# Mutating a minibinder against a Roseovarius cupin

The target is a cupin domain-containing protein from an unclassified Roseovarius.

Target sequence: MPADERPCVVRAGRRRKLSYSGLTSTDYMGFEDHLLSASLDGQLALGMSTYQPGGNSGDELYTHTGEEAGLVIKGQIDLHLDGKVFRLGTGDSFSFAANLPHRYSNPGDSEAQIVWANTPVNLRR

Starting binder, the first template: MRKISKKQLKKIIRKMASIEDIEEMEKYAKKALKKYGLSEEEIYDVILYVKFLFLESGPQPPKITKEIFEFFLEQFVDEFFAQ

Predicted complex (target, then binder):
């Protein structure tokens, strides 16, 4: 879709969602992801991840191409990055080359949220 | 006025997910969903959902298994019909 014809706004109540709640076969308990981007036809993806207490993005560290950046908007998040663990609070931000092994977890006893961006937009098959 | 069932929408989305070329996936989706009277906005939402399923990102698990795909598909279809 041409850039001037792409949707540009996503209303808070109309976000596209992927929720791992109720999925019994994984370590992704209490994890939910919202797409904040109105389009994936450009160079940026913007999302928001919500982690219930003890929730995480999985047990394995992973990599992908490009860069990842974000901001903790609620609660606490452990960023596991390149063999280190950074405990982040509300208002803390991060950015890193995504080919460094990484994952996220909520070490706290309340809900946590991050807003994140990835570039480029890659669709894994 | 759309005339699509949950079962029909799931079948179309499963087909979309099997199409490796993104442009071909979009072409298929537009044709298939127009036939059932979905609006351009609704068709775009379905396409974006499929792209989101396969989006490479740090906070998401690195793999979408068949079981995970079907779990997400049920969520999407329920929400689509709740609008």
């Amino acid at each position: 879709m041409p850039a001037d014809e792409r949707p540009c706004v996503v209303r808070a109540g109309r976000r596209r969602k992927l929720s791992y709640s109720g999925l019994t076969s994984t370590d992704y308990m209490g994890f939910e992801d919202h797409l904040l981007s109105a389009s994936l036809d450009g160079q940026l993806a913007l999302g928001m991840s919500t982690y219930q207490p003890g929730g995480n993005s999985g047990d394995e560290l992973y990599t992908h191409t490009g860069e990842e950046a974000g901001l903790v908007i609620k609660g606490q998040i452990d960023l596991h990055l390149d063999g280190k663990v950074f405990r982040l609070g509300t208002g803390d931000s991060f950015s890193f080359a995504a080919n460094l092994p990484h994952r996220y977890s909520n070490p706290g006893d309340s809900e946590a949220q991050i807003v994140w961006a990835n570039t480029p937009v890659n669709l894994r098959r | 006025m759309r005339k699509i069932s949950k079962k029909q929408l799931k079948k179309i989305i499963r087909k979309m997910a099997s199409i490796e070329d993104i442009e071909e996936m979009e072409k298929y989706a537009k044709k298939a969903l127009k036939k059932y009277g979905l609006s351009e906005e609704e068709i775009y939402d379905v396409i974006l959902y499929v792209k989101f399923l396969f989006l490479e990102s740090g906070p998401q698990p690195p793999k979408i298994t068949k079981e995970i795909f079907e779990f997400f598909l049920e969520q999407f279809v329920d929400e689509f019909f709740a609008q």

Every structure and effect described here comes from computational prediction, not measurement.

## Leucine 48 to phenylalanine, isoleucine 68 to arginine, phenylalanine 72 to tyrosine

Binder Leu48 touches target Arg16, Leu35, Ser39 and Leu40, while binder Ile68 and Phe72 share target Tyr20. How do larger side chains fare?

Result: Computed binding goes down, so the template stays. Both new rings keep most contacts, but Arg68 leaves target Tyr20 and Leu23 for Tyr28. Lost hydrophobic packing may contribute, though no mutation is isolated.

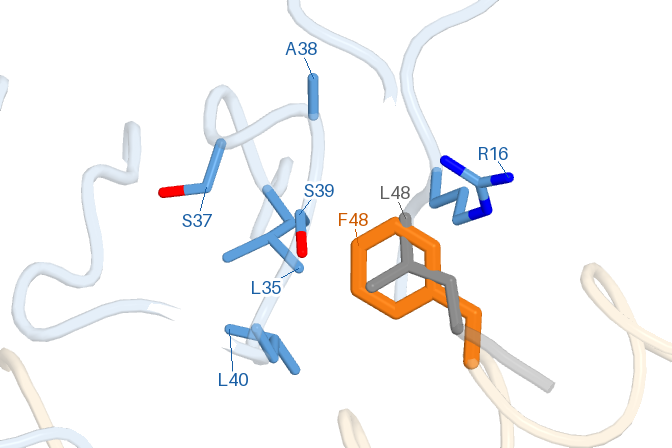
Leucine 48 (gray) to phenylalanine (orange), with target Arg16, Leu35 and Leu40 (blue). Throughout, dashed lines are the polar contacts of just the one model drawn; some don't hold up in repeat predictions, and the text doesn't count them.

## Tyrosine 44 to tryptophan

Binder Tyr44 lies against target Met1 and Pro7, hydrogen-bonding to Ser39 and the Ala38 backbone. What does a broader ring do?

Result: Computed binding holds steady, and Tyr44 is retained. Tryptophan touches target Met1, Pro7 and Ser39 without either hydrogen bond, suggesting that aromatic packing suffices.

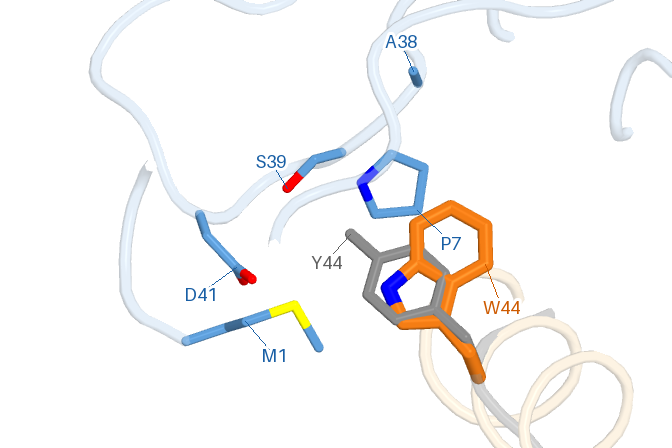
Tyrosine 44 to tryptophan, near target Met1, Pro7 and Ser39.

## Glutamate 56 to leucine, serine 57 to asparagine, proline 61 to glutamine

Binder Glu56 meets target His64 and Asn122, binder Ser57 meets target Asn118, and binder Pro61 rests on target Tyr20 and Tyr28. What follows from replacing them?

Result: The calculation shows no preference, and the template stands. Leu56 finds target Leu18 and Asp33, Gln61 hydrogen-bonds to target Glu60, and Asn57 makes little contact. Gains may offset losses.

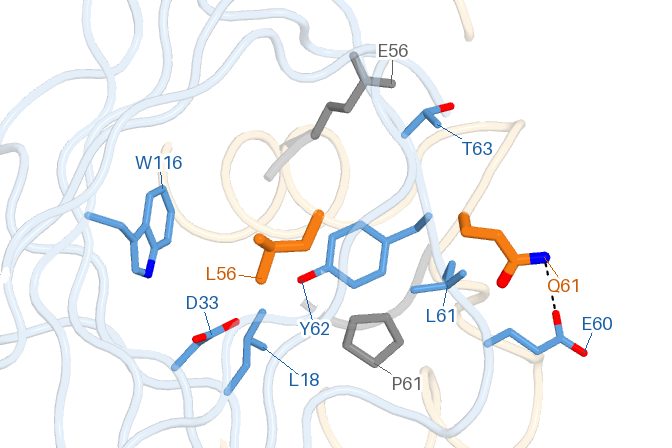
Glutamate 56 to leucine and proline 61 to glutamine, with target Leu18 and Glu60.

## Phenylalanine 71 to leucine

Binder Phe71, in helix 4, covers the target loop from Tyr20 to Leu23. Does its ring matter?

Result: Predicted binding is about the same, so Phe71 stays. Leucine loses target Ser21 but reaches the other three residues, which is apparently enough.

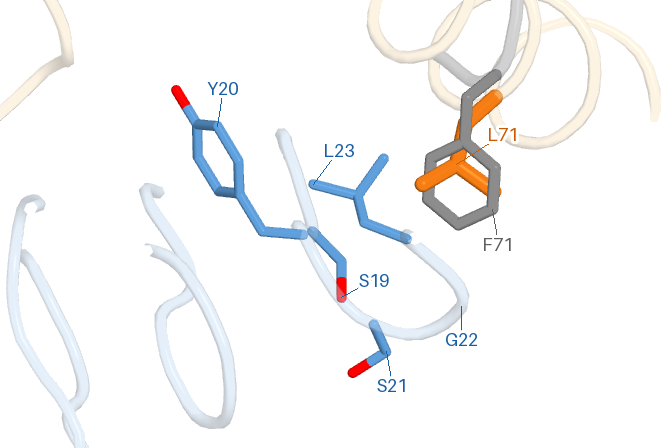
Phenylalanine 71 to leucine, beside target Ser19 through Leu23.

## Proline 61 to phenylalanine, phenylalanine 72 to tyrosine, glutamine 83 to tyrosine

Binder Pro61 and Phe72 both contact target Tyr20, and binder Gln83 hydrogen-bonds to target Arg14. How do these aromatic replacements compare?

Result: The variant is disfavored by the calculation and dropped. Tyr72 keeps its partners, Phe61 only grazes the target, and Tyr83 meets target Arg14 without a hydrogen bond. Either of the last two could be costly.

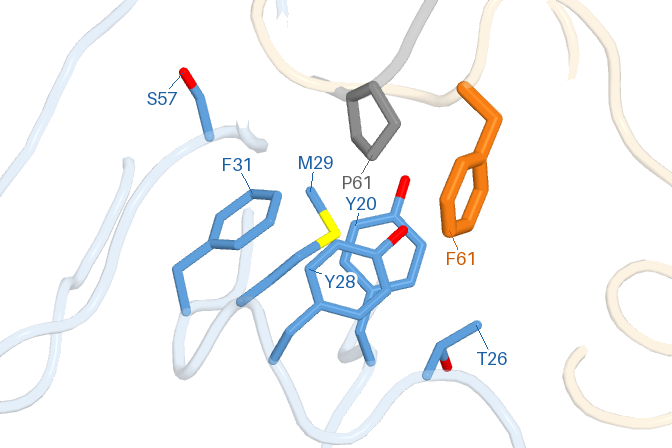
Proline 61 to phenylalanine, near target Tyr20 and Tyr28.

## Leucine 48 to proline, leucine 53 to lysine, proline 61 to arginine

In binder helix 3, Leu48 contacts target Leu35 and Leu40, and Leu53 contacts target Leu18. Binder Pro61 follows in a loop, against target Tyr20. What happens when all three change?

Result: Computed binding falls sharply, and the template is kept. No reliable binding arrangement emerges. Proline may disrupt the helix, and the new charges may suit hydrophobic partners poorly.

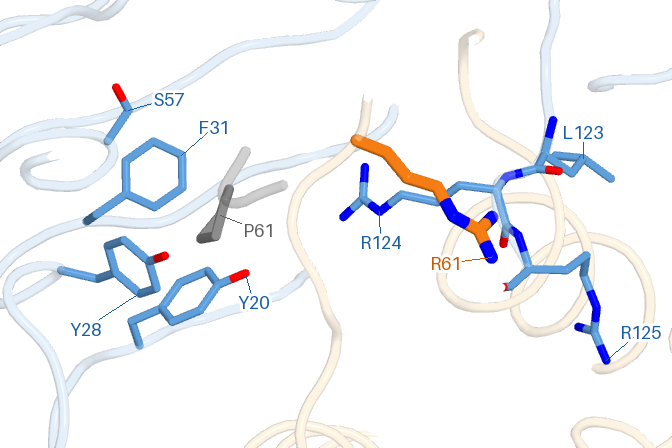
Proline 61 to arginine, overlaid on the template's pose near target Tyr20 and Arg124.

## Glutamate 56 to methionine, serine 57 to glutamate, proline 61 to glycine

These binder residues touch target His64, Asn118 and Tyr20, respectively, among others. How does this combination fare?

Result: Little changes in computed binding, and nothing is adopted. Met56 reaches target Leu18, Asp33 and Trp116, perhaps compensating as binder Glu57 and Gly61 largely disengage.

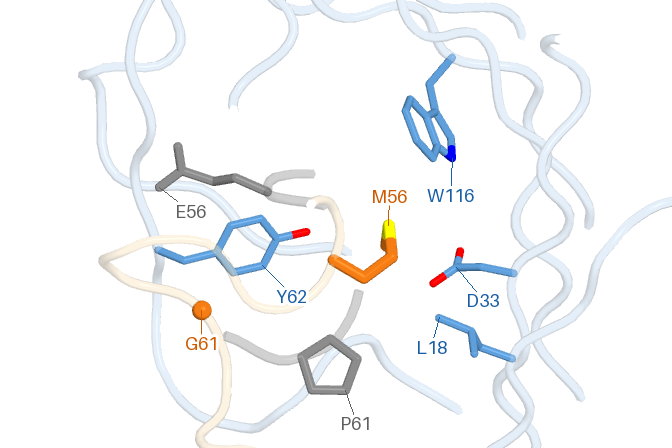
Glutamate 56 to methionine and proline 61 to glycine, with the template overlaid on the new pose near target Leu18 and Tyr62.

## Tyrosine 44 to phenylalanine, leucine 55 to tyrosine, glutamate 56 to aspartate

Binder Leu55 nestles among target Leu40, Ala45 and Leu123. Binder Tyr44 and Glu56 hydrogen-bond to target Ser39 and Asn122, respectively. Which way does the prediction move?

Result: It stays roughly level, leaving the template in place. Tyr55 adds target Trp116, Val121 and a hydrogen bond to Asn118. Binder Asp56 keeps its backbone bond, while Phe44 loses its hydrogen bonds. The effects may cancel.

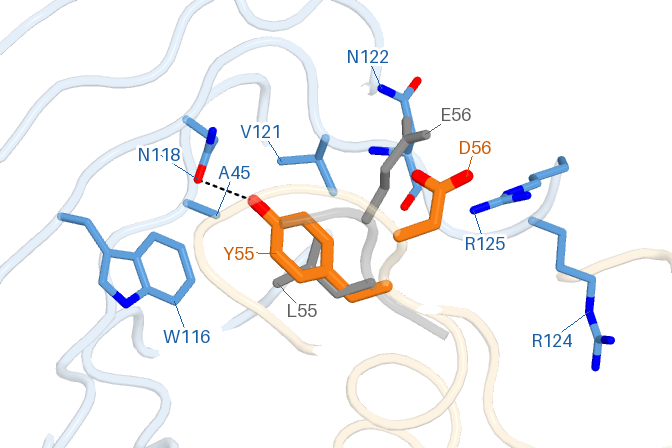
Leucine 55 to tyrosine and glutamate 56 to aspartate, with target Trp116, Asn118 and Asn122.

## Leucine 55 to phenylalanine, glycine 58 to valine, proline 59 to asparagine

Beyond binder Leu55 and its hydrophobic pocket, the binder's Gly58 backbone bonds to target Tyr62 and Glu68, and its Pro59 touches target Phe31, Tyr104, Ile114 and Trp116. What does reshaping this helix end do?

Result: The calculation favors this variant, which becomes the template. Phe55 adds target Trp116, Asn118 and Val121, Val58 meets target Leu18 and Trp116, and Asn59 has no lasting partner. Fuller hydrophobic packing plausibly helps, but no single mutation can be credited.

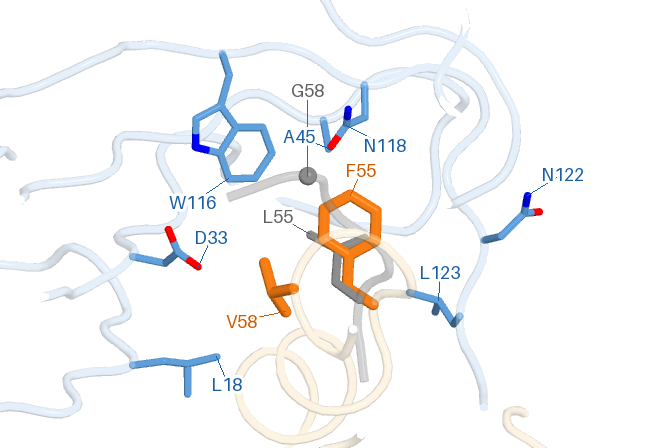
Leucine 55 to phenylalanine and glycine 58 to valine, with target Leu18, Ala45 and Trp116.

## Glutamate 56 to valine

Binder Glu56 now touches target His64 and hydrogen-bonds to target Thr65 and Asn122. How does a small nonpolar residue compare?

Result: Computed binding is essentially unchanged, and Glu56 remains. Valine contacts only target Leu18, so those hydrogen bonds appear dispensable.

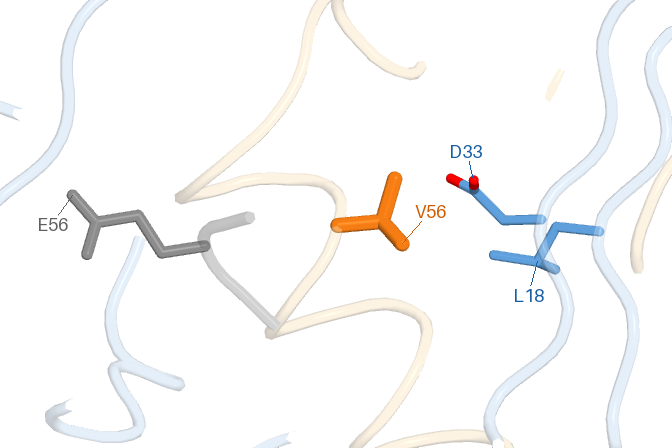
Glutamate 56 to valine, with the template overlaid on the new pose near target Leu18 and Asp33.

## Lysine 51 to tyrosine, phenylalanine 71 to alanine, phenylalanine 76 to lysine

Binder Lys51 forms a salt bridge with target Asp41, binder Phe71 covers target Ser21 through Leu23, and binder Phe76 has no stable target partner. What is the combined effect?

Result: The variant is strongly disfavored and discarded. The binder shifts, Tyr51 loses the salt bridge, Ala71 retains only target Leu23, and Lys76 bonds to the target's Lys17 backbone. Lost charge pairing and loop coverage may both matter.

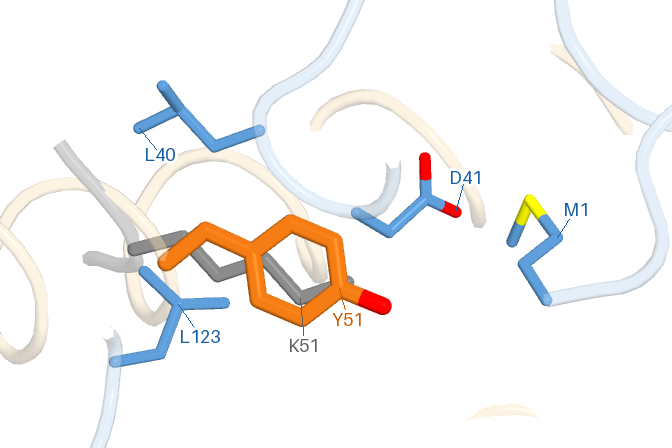
Lysine 51 to tyrosine, near target Leu40, Asp41 and Leu123.

## Tyrosine 44 to methionine

Binder Tyr44 still engages target Met1, Pro7, Ala38 and Ser39. What happens with a flexible hydrophobic chain?

Result: Computed binding drops steeply, so Tyr44 stays. The binder cannot be placed with confidence. Since tryptophan and phenylalanine are tolerated in the earlier template, a ring seems important.

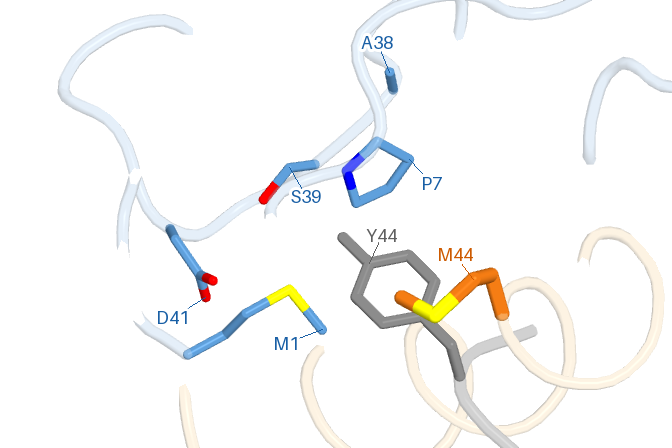
Tyrosine 44 to methionine, near target Met1, Pro7 and Ser39.

## Tyrosine 44 to alanine, leucine 48 to phenylalanine, lysine 51 to threonine

These binder residues line one face of helix 3, together covering target Ala38 through Asp41. How does the altered face fare?

Result: The calculation heavily disfavors it, and the template stands. No dependable complex is predicted. Losing the ring at 44 may be enough, though the other mutations could contribute.

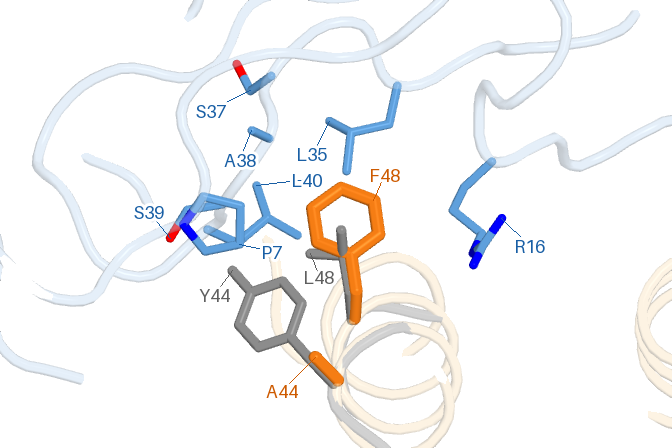
Tyrosine 44 to alanine and leucine 48 to phenylalanine, overlaid on the template's pose near target Pro7 and Leu35.

## Aspartate 21 to glutamine, glutamate 56 to serine, valine 58 to lysine

Binder Asp21 makes no consistent target contact, binder Glu56 bonds to target Thr65, and binder Val58 touches target Leu18 and Trp116. What do these polar replacements do?

Result: Predicted binding hardly moves, and none is kept. Gln21 stays unengaged, Ser56 brushes target Leu18, and Lys58 meets target Asn122. The valine's packing seems nonessential.

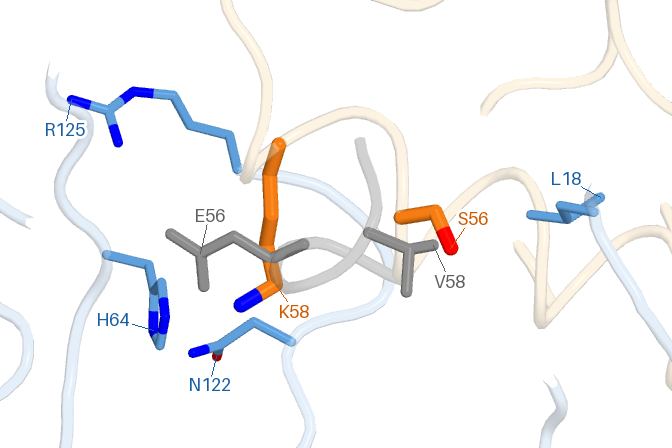
Glutamate 56 to serine and valine 58 to lysine, with the template overlaid on the new pose near target Leu18 and Asn122.

## Phenylalanine 71 to histidine

Binder Phe71 rests on target Ser21, Gly22 and Leu23. How does a polar ring compare?

Result: Computed binding goes up, and His71 joins the template. It keeps target Gly22 and Leu23 and hydrogen-bonds to the backbone of target Ser19 and Ser21. These bonds, which phenylalanine and leucine side chains cannot make, likely explain the gain.

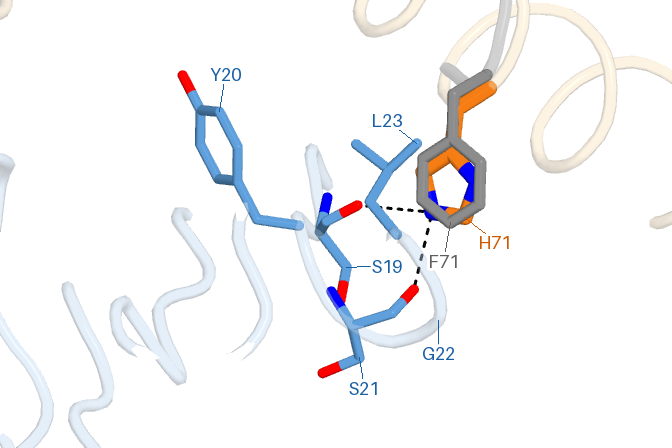
Phenylalanine 71 to histidine, beside target Ser19 through Leu23.

## Phenylalanine 72 to leucine

Binder Phe72 spans target Leu18, Ser19 and Tyr20. What does shrinking it do?

Result: The calculation rates both about equally, so Phe72 remains. Leucine touches only target Leu18, but new hydrogen bonds elsewhere, including binder Glu56 with target Tyr20, may compensate.

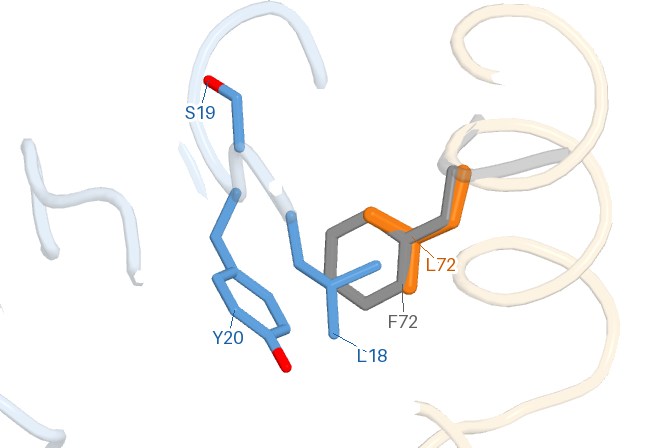
Phenylalanine 72 to leucine, beside target Leu18, Ser19 and Tyr20.

## Proline 61 to glycine

Binder Pro61 now lies against target Ser57 and Tyr62. What follows from loosening its loop?

Result: Glycine is favored by the calculation and adopted. It scarcely reaches either residue, but binder Phe55 regains target Leu40, and binder Glu56 hydrogen-bonds to target Tyr20. Flexibility may let neighbors settle, though the earlier neutral variant containing Gly61 suggests that context matters.

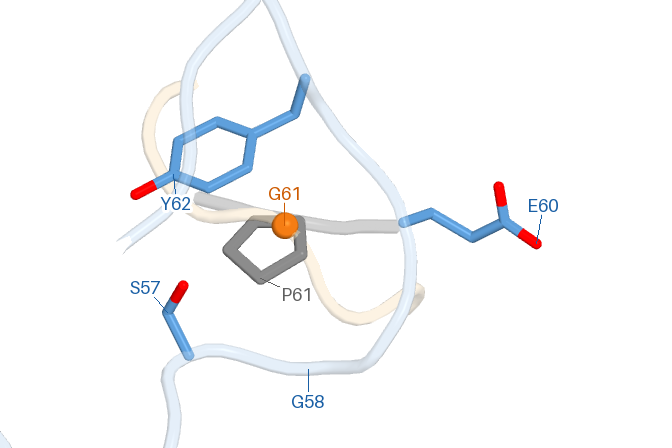
Proline 61 to glycine, near target Ser57 and Tyr62.

## What the predictions favor

The best design carries leucine 55 to phenylalanine, glycine 58 to valine, proline 59 to asparagine, proline 61 to glycine and phenylalanine 71 to histidine. Its computed binding is far above the starting binder's, with a confidently predicted interface.

Final sequence: MRKISKKQLKKIIRKMASIEDIEEMEKYAKKALKKYGLSEEEIYDVILYVKFLFFESVNQGPKITKEIFEHFLEQFVDEFFAQ

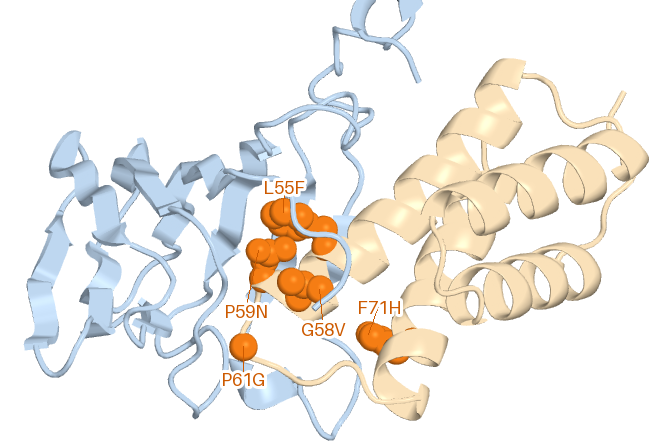
The final complex, with the target pale blue, the binder pale orange and mutated side chains as orange spheres.

Along binder helix 3, the predictions favor an aromatic ring at 44 against target Met1 and Pro7. Combined mutations also point to leucine at 48 against target Leu35, lysine at 51 beside target Asp41, and phenylalanine at 55 reaching target Trp116. Binder Phe52 packs broadly but is untested.

Beyond that helix, they favor glycine at binder position 61 in the final context, and a hydrogen-bonding histidine at 71 against the target's loop backbone. Binder position 56 accepts varied chemistry, and 72 tolerates leucine. The clearest thing to avoid is losing the ring at 44. Combinations that remove binder Lys51, or put proline at 48 with positive charges at 53 and 61, are also strongly disfavored.